# A nanobody against a lipocalin-like protein from Spirosoma

The target is a lipocalin-like domain-containing protein from the bacterium Spirosoma, and the binder is a nanobody, a single antibody domain.

Target sequence: MSIRVLAILLLCGLAQSSFGQAKPVRTKTNLAKEITGVWALVDKPTDTASAGSRLKFIINGHWSMTQADTMSHVTTFHHGGSYTLADSTYSETIGYANGNTANYIGTTTVFSVRLKGNTLYLKGIGNPWNEVWKRLR
Starting binder sequence: QVQLQESGGGLVQPGGSLRLSCAASGSTSSIKVMGWYRQAPGKQRELVAAISREGTTFYADSVKGRFTISRDNAKNTVYLQMNSLKPEDTAVYYCTAMRSGPGADYWGQGTQVTVSS

The two are predicted to dock like this:
Amino acid sequence: MSIRVLAILLLCGLAQSSFGQAKPVRTKTNLAKEITGVWALVDKPTDTASAGSRLKFIINGHWSMTQADTMSHVTTFHHGGSYTLADSTYSETIGYANGNTANYIGTTTVFSVRLKGNTLYLKGIGNPWNEVWKRLR
Amino acid sequence: QVQLQESGGGLVQPGGSLRLSCAASGSTSSIKVMGWYRQAPGKQRELVAAISREGTTFYADSVKGRFTISRDNAKNTVYLQMNSLKPEDTAVYYCTAMRSGPGADYWGQGTQVTVSS
């Protein structure tokens, strides 16, 4: 009796690409798990994240971003909402915001995602945003 | 700190043109995107146009085909060419600088654009 998990223990998500069987979990390519975390905005990939950095939180289909003023510690930006991830295409939608970005509620921004170690690259698709984030957690 | 200095606003007749300029100074290395927001009386502030260092642009639907954003990286300056102006374009226009996504990190003082007969 063979296991429906298909030796995945073992194998290759084959592909039964043409069928309705449940797909095996691909541990090597689970980008959704890999982008989960707390990320700090940096200017260049070689930069070190700092405690005063802009933070992005990505967890299980939800994201948020926050920035505090480094002198007063008052939050200047806070917005977030849902995201979808299809292959390497990451689409985030603002579902809530503080006053500074309230007029962008409902806006979706699309990025191509690439990870290299602890560095997240979000390259805008149809927009000018090209962002580099370092993992804090 | 980044300082943004706008110029070029004013009063113009419908169908006319204006060119806004904004020079950035200070610690500009972290700025990825520069652009223009506008706010008309009683309305929410909106992103009108933005441009990255690499020249990638964004335009609000209401200005596509009429407004052109450009930048001179050597001068850290962005320009907004506004053609075929309409009364609906009347607003205070703010130069902005952004490190990521929507949400300007730095704002100019604003320059008034008034389109009226």

Residues are numbered sequentially along each chain as shown, not by an antibody scheme. Every structure and every outcome below was computed; nothing here was measured in a laboratory.

The site on the target mixes greasy, aromatic and charged surface. Pro128 and Trp129 lie in a loop, with Glu131 just beyond them in a strand. Around them sit Leu41, Asp43, Arg54, Phe77, Asn103 and Tyr104. In the starting model, the binder's CDR2 residues Ser52, Thr56 and Phe58 packed on target Pro128. In CDR1, Lys32 bonded to the backbone of target Asp43, and Val33 packed on Pro128 and Trp129. CDR3 supplied Met98 against Trp129, Arg99 against Leu41, Ser100 near Leu41, Arg54 and Glu131, and Asp105 in a salt bridge with Arg54. The framework residues Arg45 and Leu47 made backbone hydrogen bonds to target Asn103 and Tyr104.

Each step below tested one or two changes on the running best, which at first was the starting binder.

Step 1. Two changes came together: Ser30 to Arg in CDR1 and Gly101 to Leu in CDR3. The double variant was predicted to be a weaker binder than the running best, which stayed as it was. Ser30 had hardly met target Asp43, whereas Arg30 formed a salt bridge with it. Leu101 kept the backbone hydrogen bond to Glu131 and added packing on Thr109, Phe111 and Trp129. Contacts were gained, so they do not explain the loss, and the pair cannot be separated.

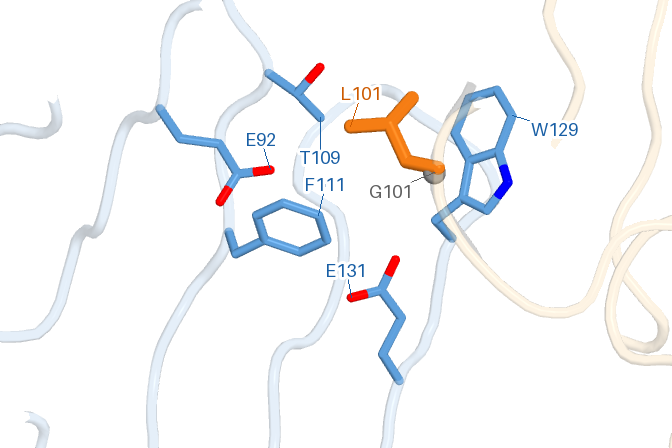
Gly101 to Leu, with the old side chain gray, the new one orange and target residues Glu92, Thr109, Phe111, Trp129 and Glu131 blue. Throughout, dashed lines are the polar contacts of just the one model drawn; the text counts only contacts that most of the models share.

Step 2. The change was Asp105 to Gly, in CDR3. Its expected effect on affinity was detrimental, and the running best was kept. Asp105 had held target Arg54 in a salt bridge; Gly105 only brushed Phe77. The binder shifted in the model, and the backbone bonds from Arg45 and Leu47 disappeared, although Phe58 gained packing on Asn127 and Gly126. The likely reason is the lost negative charge opposite Arg54.

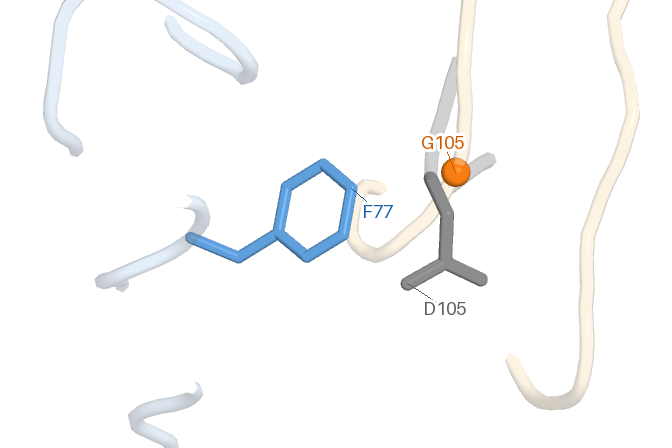
Asp105 to Gly, with the old binder laid onto the new pose and target Phe77 drawn.

Step 3. Thr56 to Leu in CDR2 was combined with Asp105 to Trp in CDR3. With both in place, the modelled complex showed severely impaired binding, and the running best did not change. Thr56 had packed on Pro128 and Asp105 had paired with Arg54. The double variant gave no dependable placement, so its new contacts cannot be read. Tryptophan cannot supply the charge Asp105 had offered, but Leu56 may share the blame.

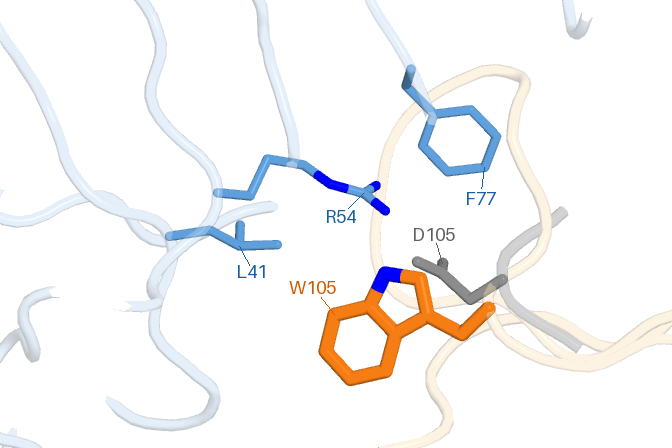
Asp105 to Trp, laid onto the earlier design's pose, with target residues Leu41, Arg54 and Phe77.

Step 4. The change was Ala104 to Leu, in CDR3. It was predicted to decrease the binder's affinity for the target, so the running best stood. Ala104 had made only slight contact with Phe77, while Leu104 packed on Thr101 and Tyr104. The backbone bonds from Arg45 to Asn103 and from Leu47 to Tyr104 were lost. Perhaps the larger side chain displaced the neighboring framework contacts.

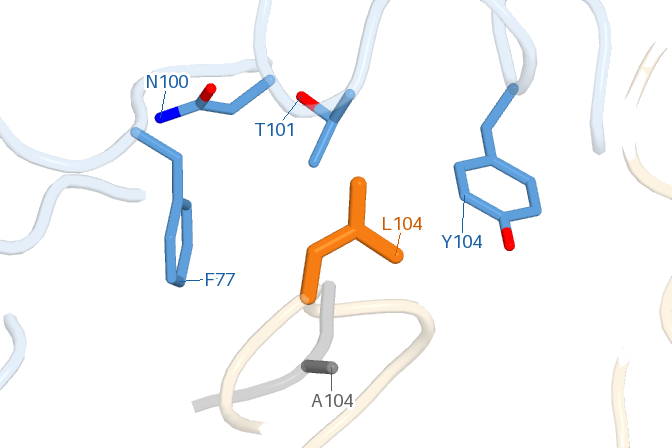
Ala104 to Leu, with target residues Phe77, Asn100, Thr101 and Tyr104.

Step 5. Phe58 to Met in CDR2 was tested with Arg99 to Glu in CDR3. The model suggested that the pair left affinity lower than before, and neither change was carried forward. Met58 still packed on Pro128 and also reached Asn127. Arg99 had packed on Leu41, though close to the like charge of Arg54; Glu99 hardly met Leu41. Leu47 lost its backbone bond to Tyr104. The weakened packing at 99 may have mattered, but the two effects are not isolated.

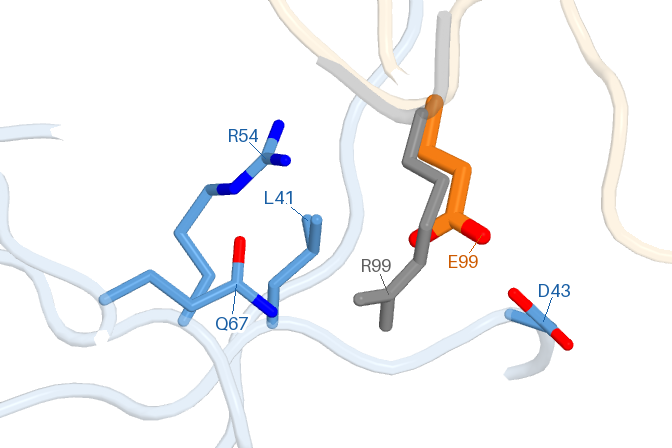
Arg99 to Glu, with target residues Leu41, Asp43, Arg54 and Gln67.

Step 6. The change was Ser52 to Met, in CDR2. This variant was predicted to be a far weaker binder than the running best, which remained in place. Ser52 had packed on Pro128. With Met52 the modelling settled on no reliable arrangement, so there are no new contacts to compare. Since this was a single change, methionine's greater bulk is the natural suspect.

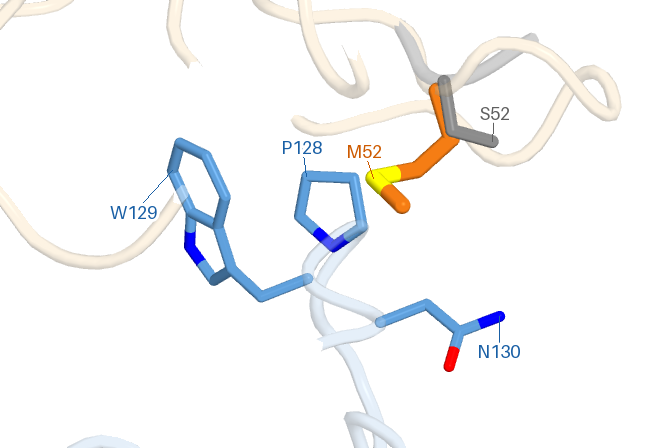
Ser52 to Met, laid onto the earlier design's pose, with target residues Pro128, Trp129 and Asn130.

Step 7. Lys32 to His in CDR1 was joined with Asp105 to Glu in CDR3. The expected effect on affinity was detrimental, and the running best was retained. His32 kept both the packing on Asp43 and the hydrogen bond to its backbone. Glu105 lost the salt bridge with Arg54 and only grazed Gln67, while contacts from Ser100 and Gly101 also went. Glutamate has the right charge but is longer, which may have cost the pairing.

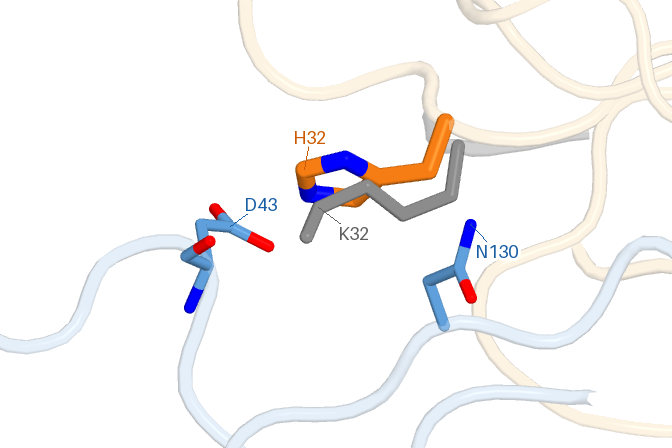
Lys32 to His, with target residues Asp43 and Asn130.

Step 8. The change was Thr56 to Pro, in CDR2. The modelled complex showed essentially unchanged binding, and the running best was left as it was. Thr56 had packed on Pro128, whereas Pro56 made only light contact with Asn127 and Pro128. The packing by Thr56 therefore seemed to contribute little.

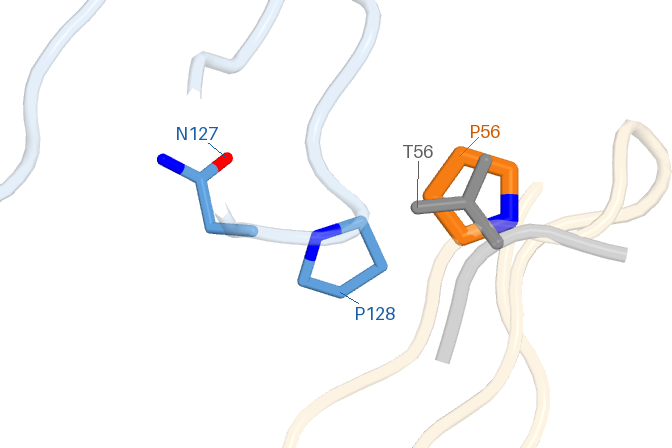
Thr56 to Pro, with target residues Asn127 and Pro128.

Step 9. The change was Pro102 to Ala, in CDR3. It was predicted to leave affinity about the same, and the running best kept its proline. Pro102 had packed on Tyr104; the smaller Ala102 made only light contact with Tyr104 and Thr101. Arg45 gained a hydrogen bond to Asn100, which may have offset the lost packing.

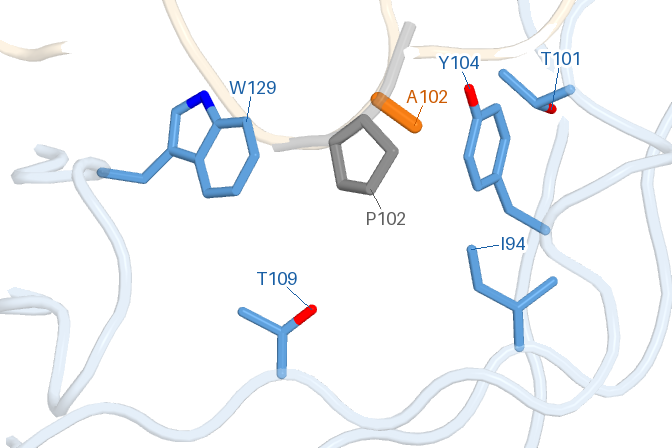
Pro102 to Ala, with target residues Ile94, Thr101, Tyr104, Thr109 and Trp129.

Step 10. The change was Phe58 to Leu, in CDR2. The model suggested that it left affinity higher than before, so Leu58 became part of the running best. Both side chains packed on Pro128, so the listed contacts do not explain the gain. Leucine is smaller and still greasy, and may simply fit better there.

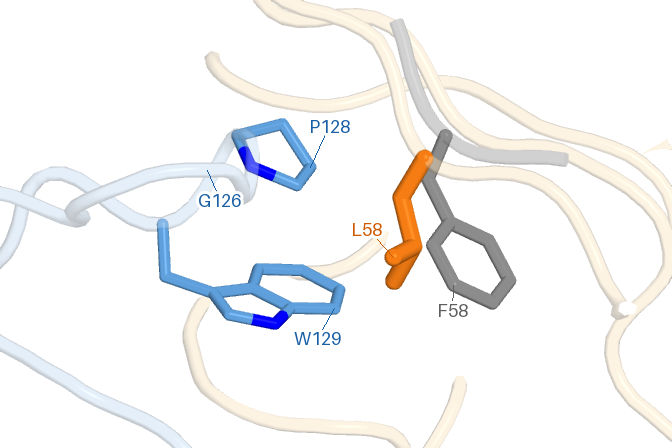
Phe58 to Leu, with target residues Gly126, Pro128 and Trp129.

Step 11. Met98 to Tyr and Ala104 to Leu, both in CDR3, were tested together. The double variant was predicted to be a weaker binder than the running best, which went on unchanged. Tyr98 packed on Trp129 as Met98 had, and Leu104 touched Phe77 as lightly as Ala104 had. The visible loss was the backbone bond from Leu47 to Tyr104. Leu104 had also scored poorly alone, but Tyr98's share is unknown.

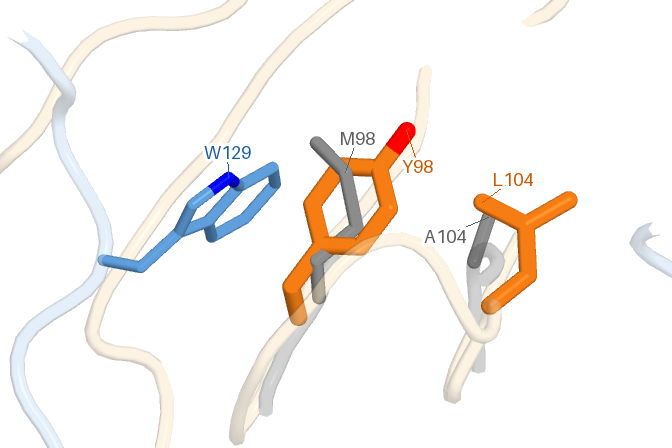
Met98 to Tyr and Ala104 to Leu, with target Trp129.

Step 12. The change was Arg99 to Gly, in CDR3. The expected effect on affinity was strongly detrimental, and Arg99 stayed in the running best. Arg99 had packed on Leu41, close to Arg54; Gly99 hardly met either. The binder shifted, Pro102 gained packing on Trp129, and Thr56 lost its packing on Asn127. Without a side chain, glycine could not cover Leu41, a plausible reason for the loss.

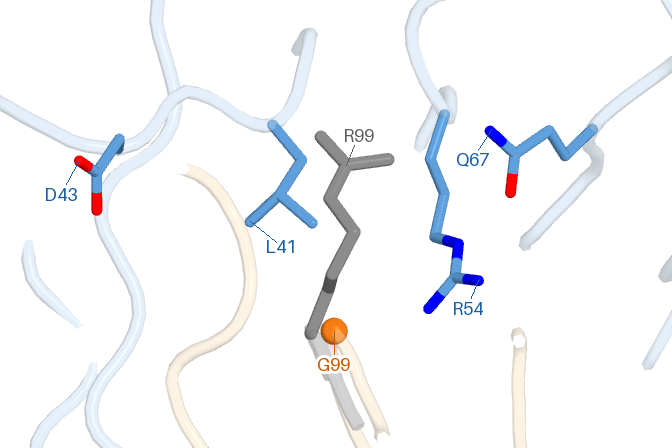
Arg99 to Gly, with target residues Leu41, Asp43, Arg54 and Gln67.

Step 13. Leu58 to His in CDR2 was paired with Asp105 to Thr in CDR3. Following both changes, the modelled complex showed severely impaired binding, and the running best was kept. Leu58 had packed on Pro128 and Asp105 had paired with Arg54. No trustworthy placement emerged for the variant. Histidine is more polar than leucine and threonine is uncharged, so either change could have hurt.

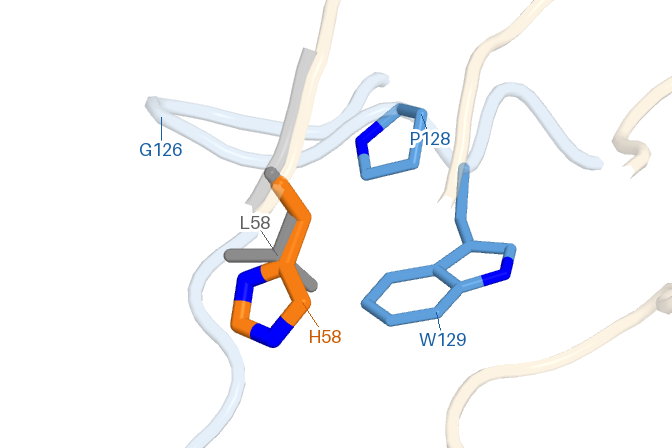
Leu58 to His, with target residues Gly126, Pro128 and Trp129.

Step 14. Ala50 to Ser and Leu58 to Ile, both in CDR2, were introduced together. They were predicted to decrease affinity greatly, and the running best held. Ser50 touched Pro128 as lightly as Ala50 had, and Ile58 packed on both Asn127 and Pro128. Tyr37 and Ser100 gained hydrogen bonds, but Gln44's packing and Leu47's backbone bond were lost. This mixed picture does not account for so large a drop.

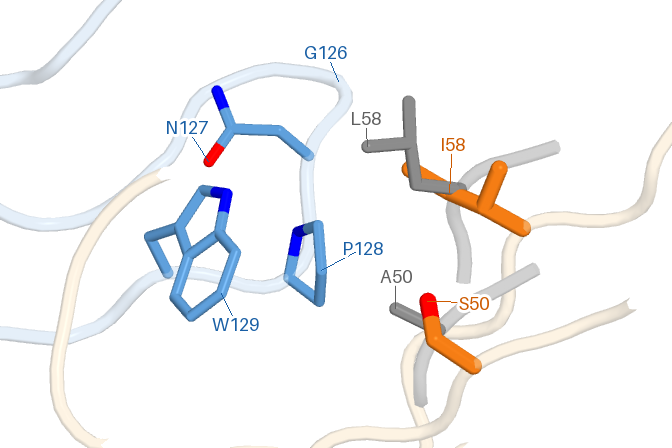
Leu58 to Ile and Ala50 to Ser, with target residues Gly126, Asn127, Pro128 and Trp129.

Step 15. Met98 to Tyr was combined with Asp105 to Ser, both in CDR3. The model suggested that affinity fell far below its earlier level, so neither was adopted. Tyr98 still packed on Trp129, but Ser105 made no steady contact where Asp105 had held Arg54. Leu47 also lost its backbone bond. Serine's lack of charge is a likely contributor, though the pair was not separated.

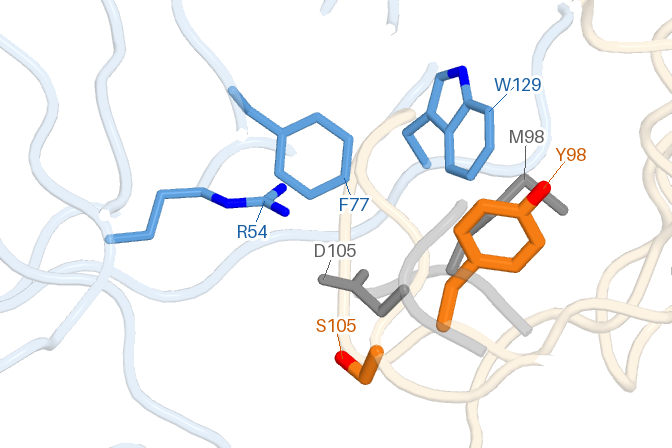
Asp105 to Ser and Met98 to Tyr, with target residues Arg54, Phe77 and Trp129.

Step 16. Leu58 to Phe in CDR2, restoring the starting residue, came with Gly101 to Asn in CDR3. This variant was predicted to be a weaker binder than the running best, which kept Leu58 and Gly101. Phe58 met Pro128 only lightly. Asn101 kept the backbone bond to Glu131 and added hydrogen bonds and packing with Thr109 and Trp129. Phe58 had already ranked below Leu58, so it probably accounts for some of the loss; Asn101's part is unclear.

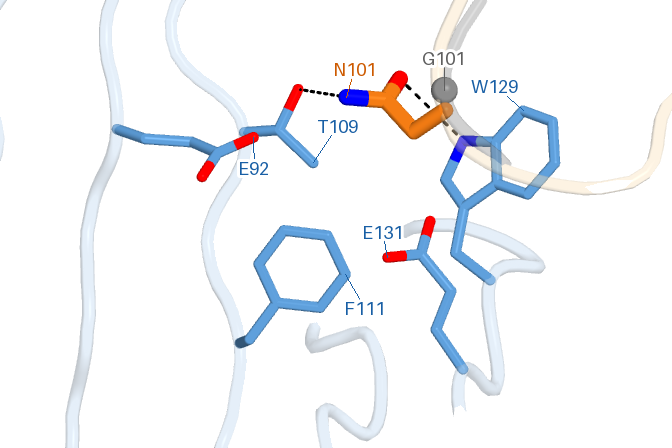
Gly101 to Asn, with target residues Glu92, Thr109, Phe111, Trp129 and Glu131.

Step 17. Pro102 to Phe and Gly103 to Ala, neighbors in CDR3, were made together. Their expected effect on affinity was beneficial, and both entered the running best. Pro102 had packed on Tyr104; Phe102 packed on Tyr104, Thr107 and Trp129. Gly103 had barely met Phe77, while Ala103 packed on it. The added greasy and aromatic contact plausibly helped, but the gain belongs to the pair.

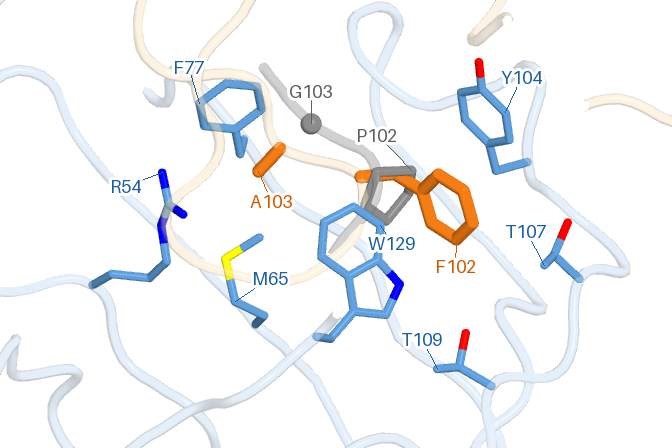
Pro102 to Phe and Gly103 to Ala, with target residues Arg54, Met65, Phe77, Tyr104, Thr107, Thr109 and Trp129.

Step 18. Thr56 to Val in CDR2 was tested with Ser100 to Ala in CDR3. The modelled complex showed about the same binding, so the running best stayed as it was. Val56 packed on Asn127 and Pro128 just as Thr56 had. Ala100 kept its packing on Leu41 and Glu131, and bonded to Arg54 through its backbone. Those preserved contacts fit the flat result.

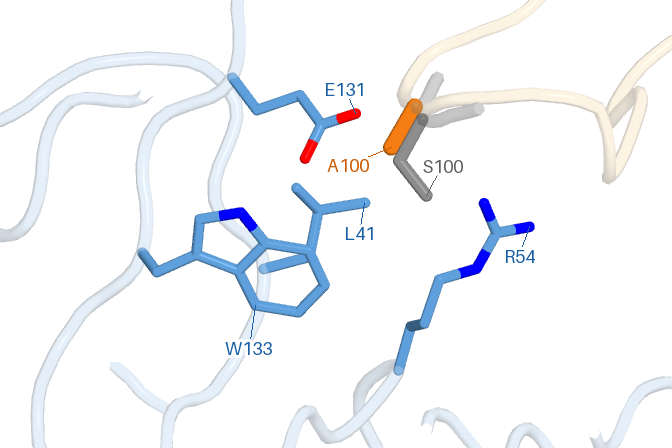
Ser100 to Ala, with target residues Leu41, Arg54, Glu131 and Trp133.

The overall best was the binder from step 17, carrying Leu58, Phe102 and Ala103, and it was predicted to bind far better than the start.

Final binder sequence: QVQLQESGGGLVQPGGSLRLSCAASGSTSSIKVMGWYRQAPGKQRELVAAISREGTTLYADSVKGRFTISRDNAKNTVYLQMNSLKPEDTAVYYCTAMRSGFAADYWGQGTQVTVSS

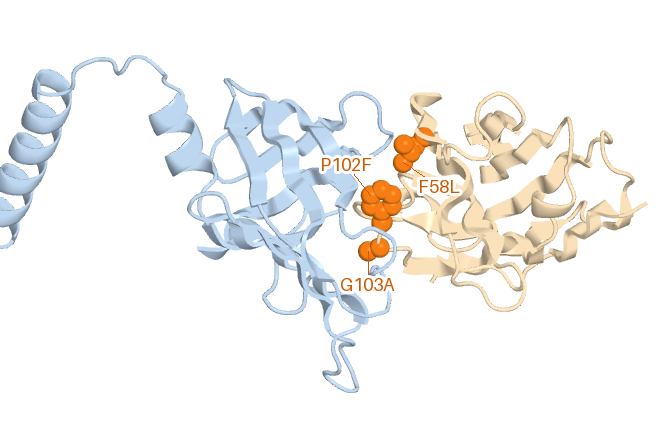
The whole final complex, with the target pale blue, the binder pale orange and the side chains that differ from the start shown as orange spheres.

What the predictions favor for this target is a greasy CDR2 contact, a charged anchor and an aromatic patch in CDR3. At position 58, against Pro128, leucine beat phenylalanine directly; methionine, histidine and isoleucine appeared only in losing pairs. Position 52 favors small serine over methionine. Position 105 favors aspartate, facing Arg54: glycine lost on its own, and glutamate, serine, threonine and tryptophan all lost in pairs. Position 99 favors arginine, whose side chain covers Leu41; glycine there was costly.

At 102 and 103, phenylalanine and alanine together favor contact with Tyr104, Trp129 and Phe77, while alanine at 102 was merely neutral. Position 104 is best left as alanine. Met98 and Gly101 are also safer kept, though their replacements were tried only in pairs. Position 56 looks tolerant, since proline was neutral alone and valine neutral in a pair. Above all, avoid trading away Asp105's charge or adding bulk at 52 or 104, and do not count new contacts as proof of a gain: several losing variants had them.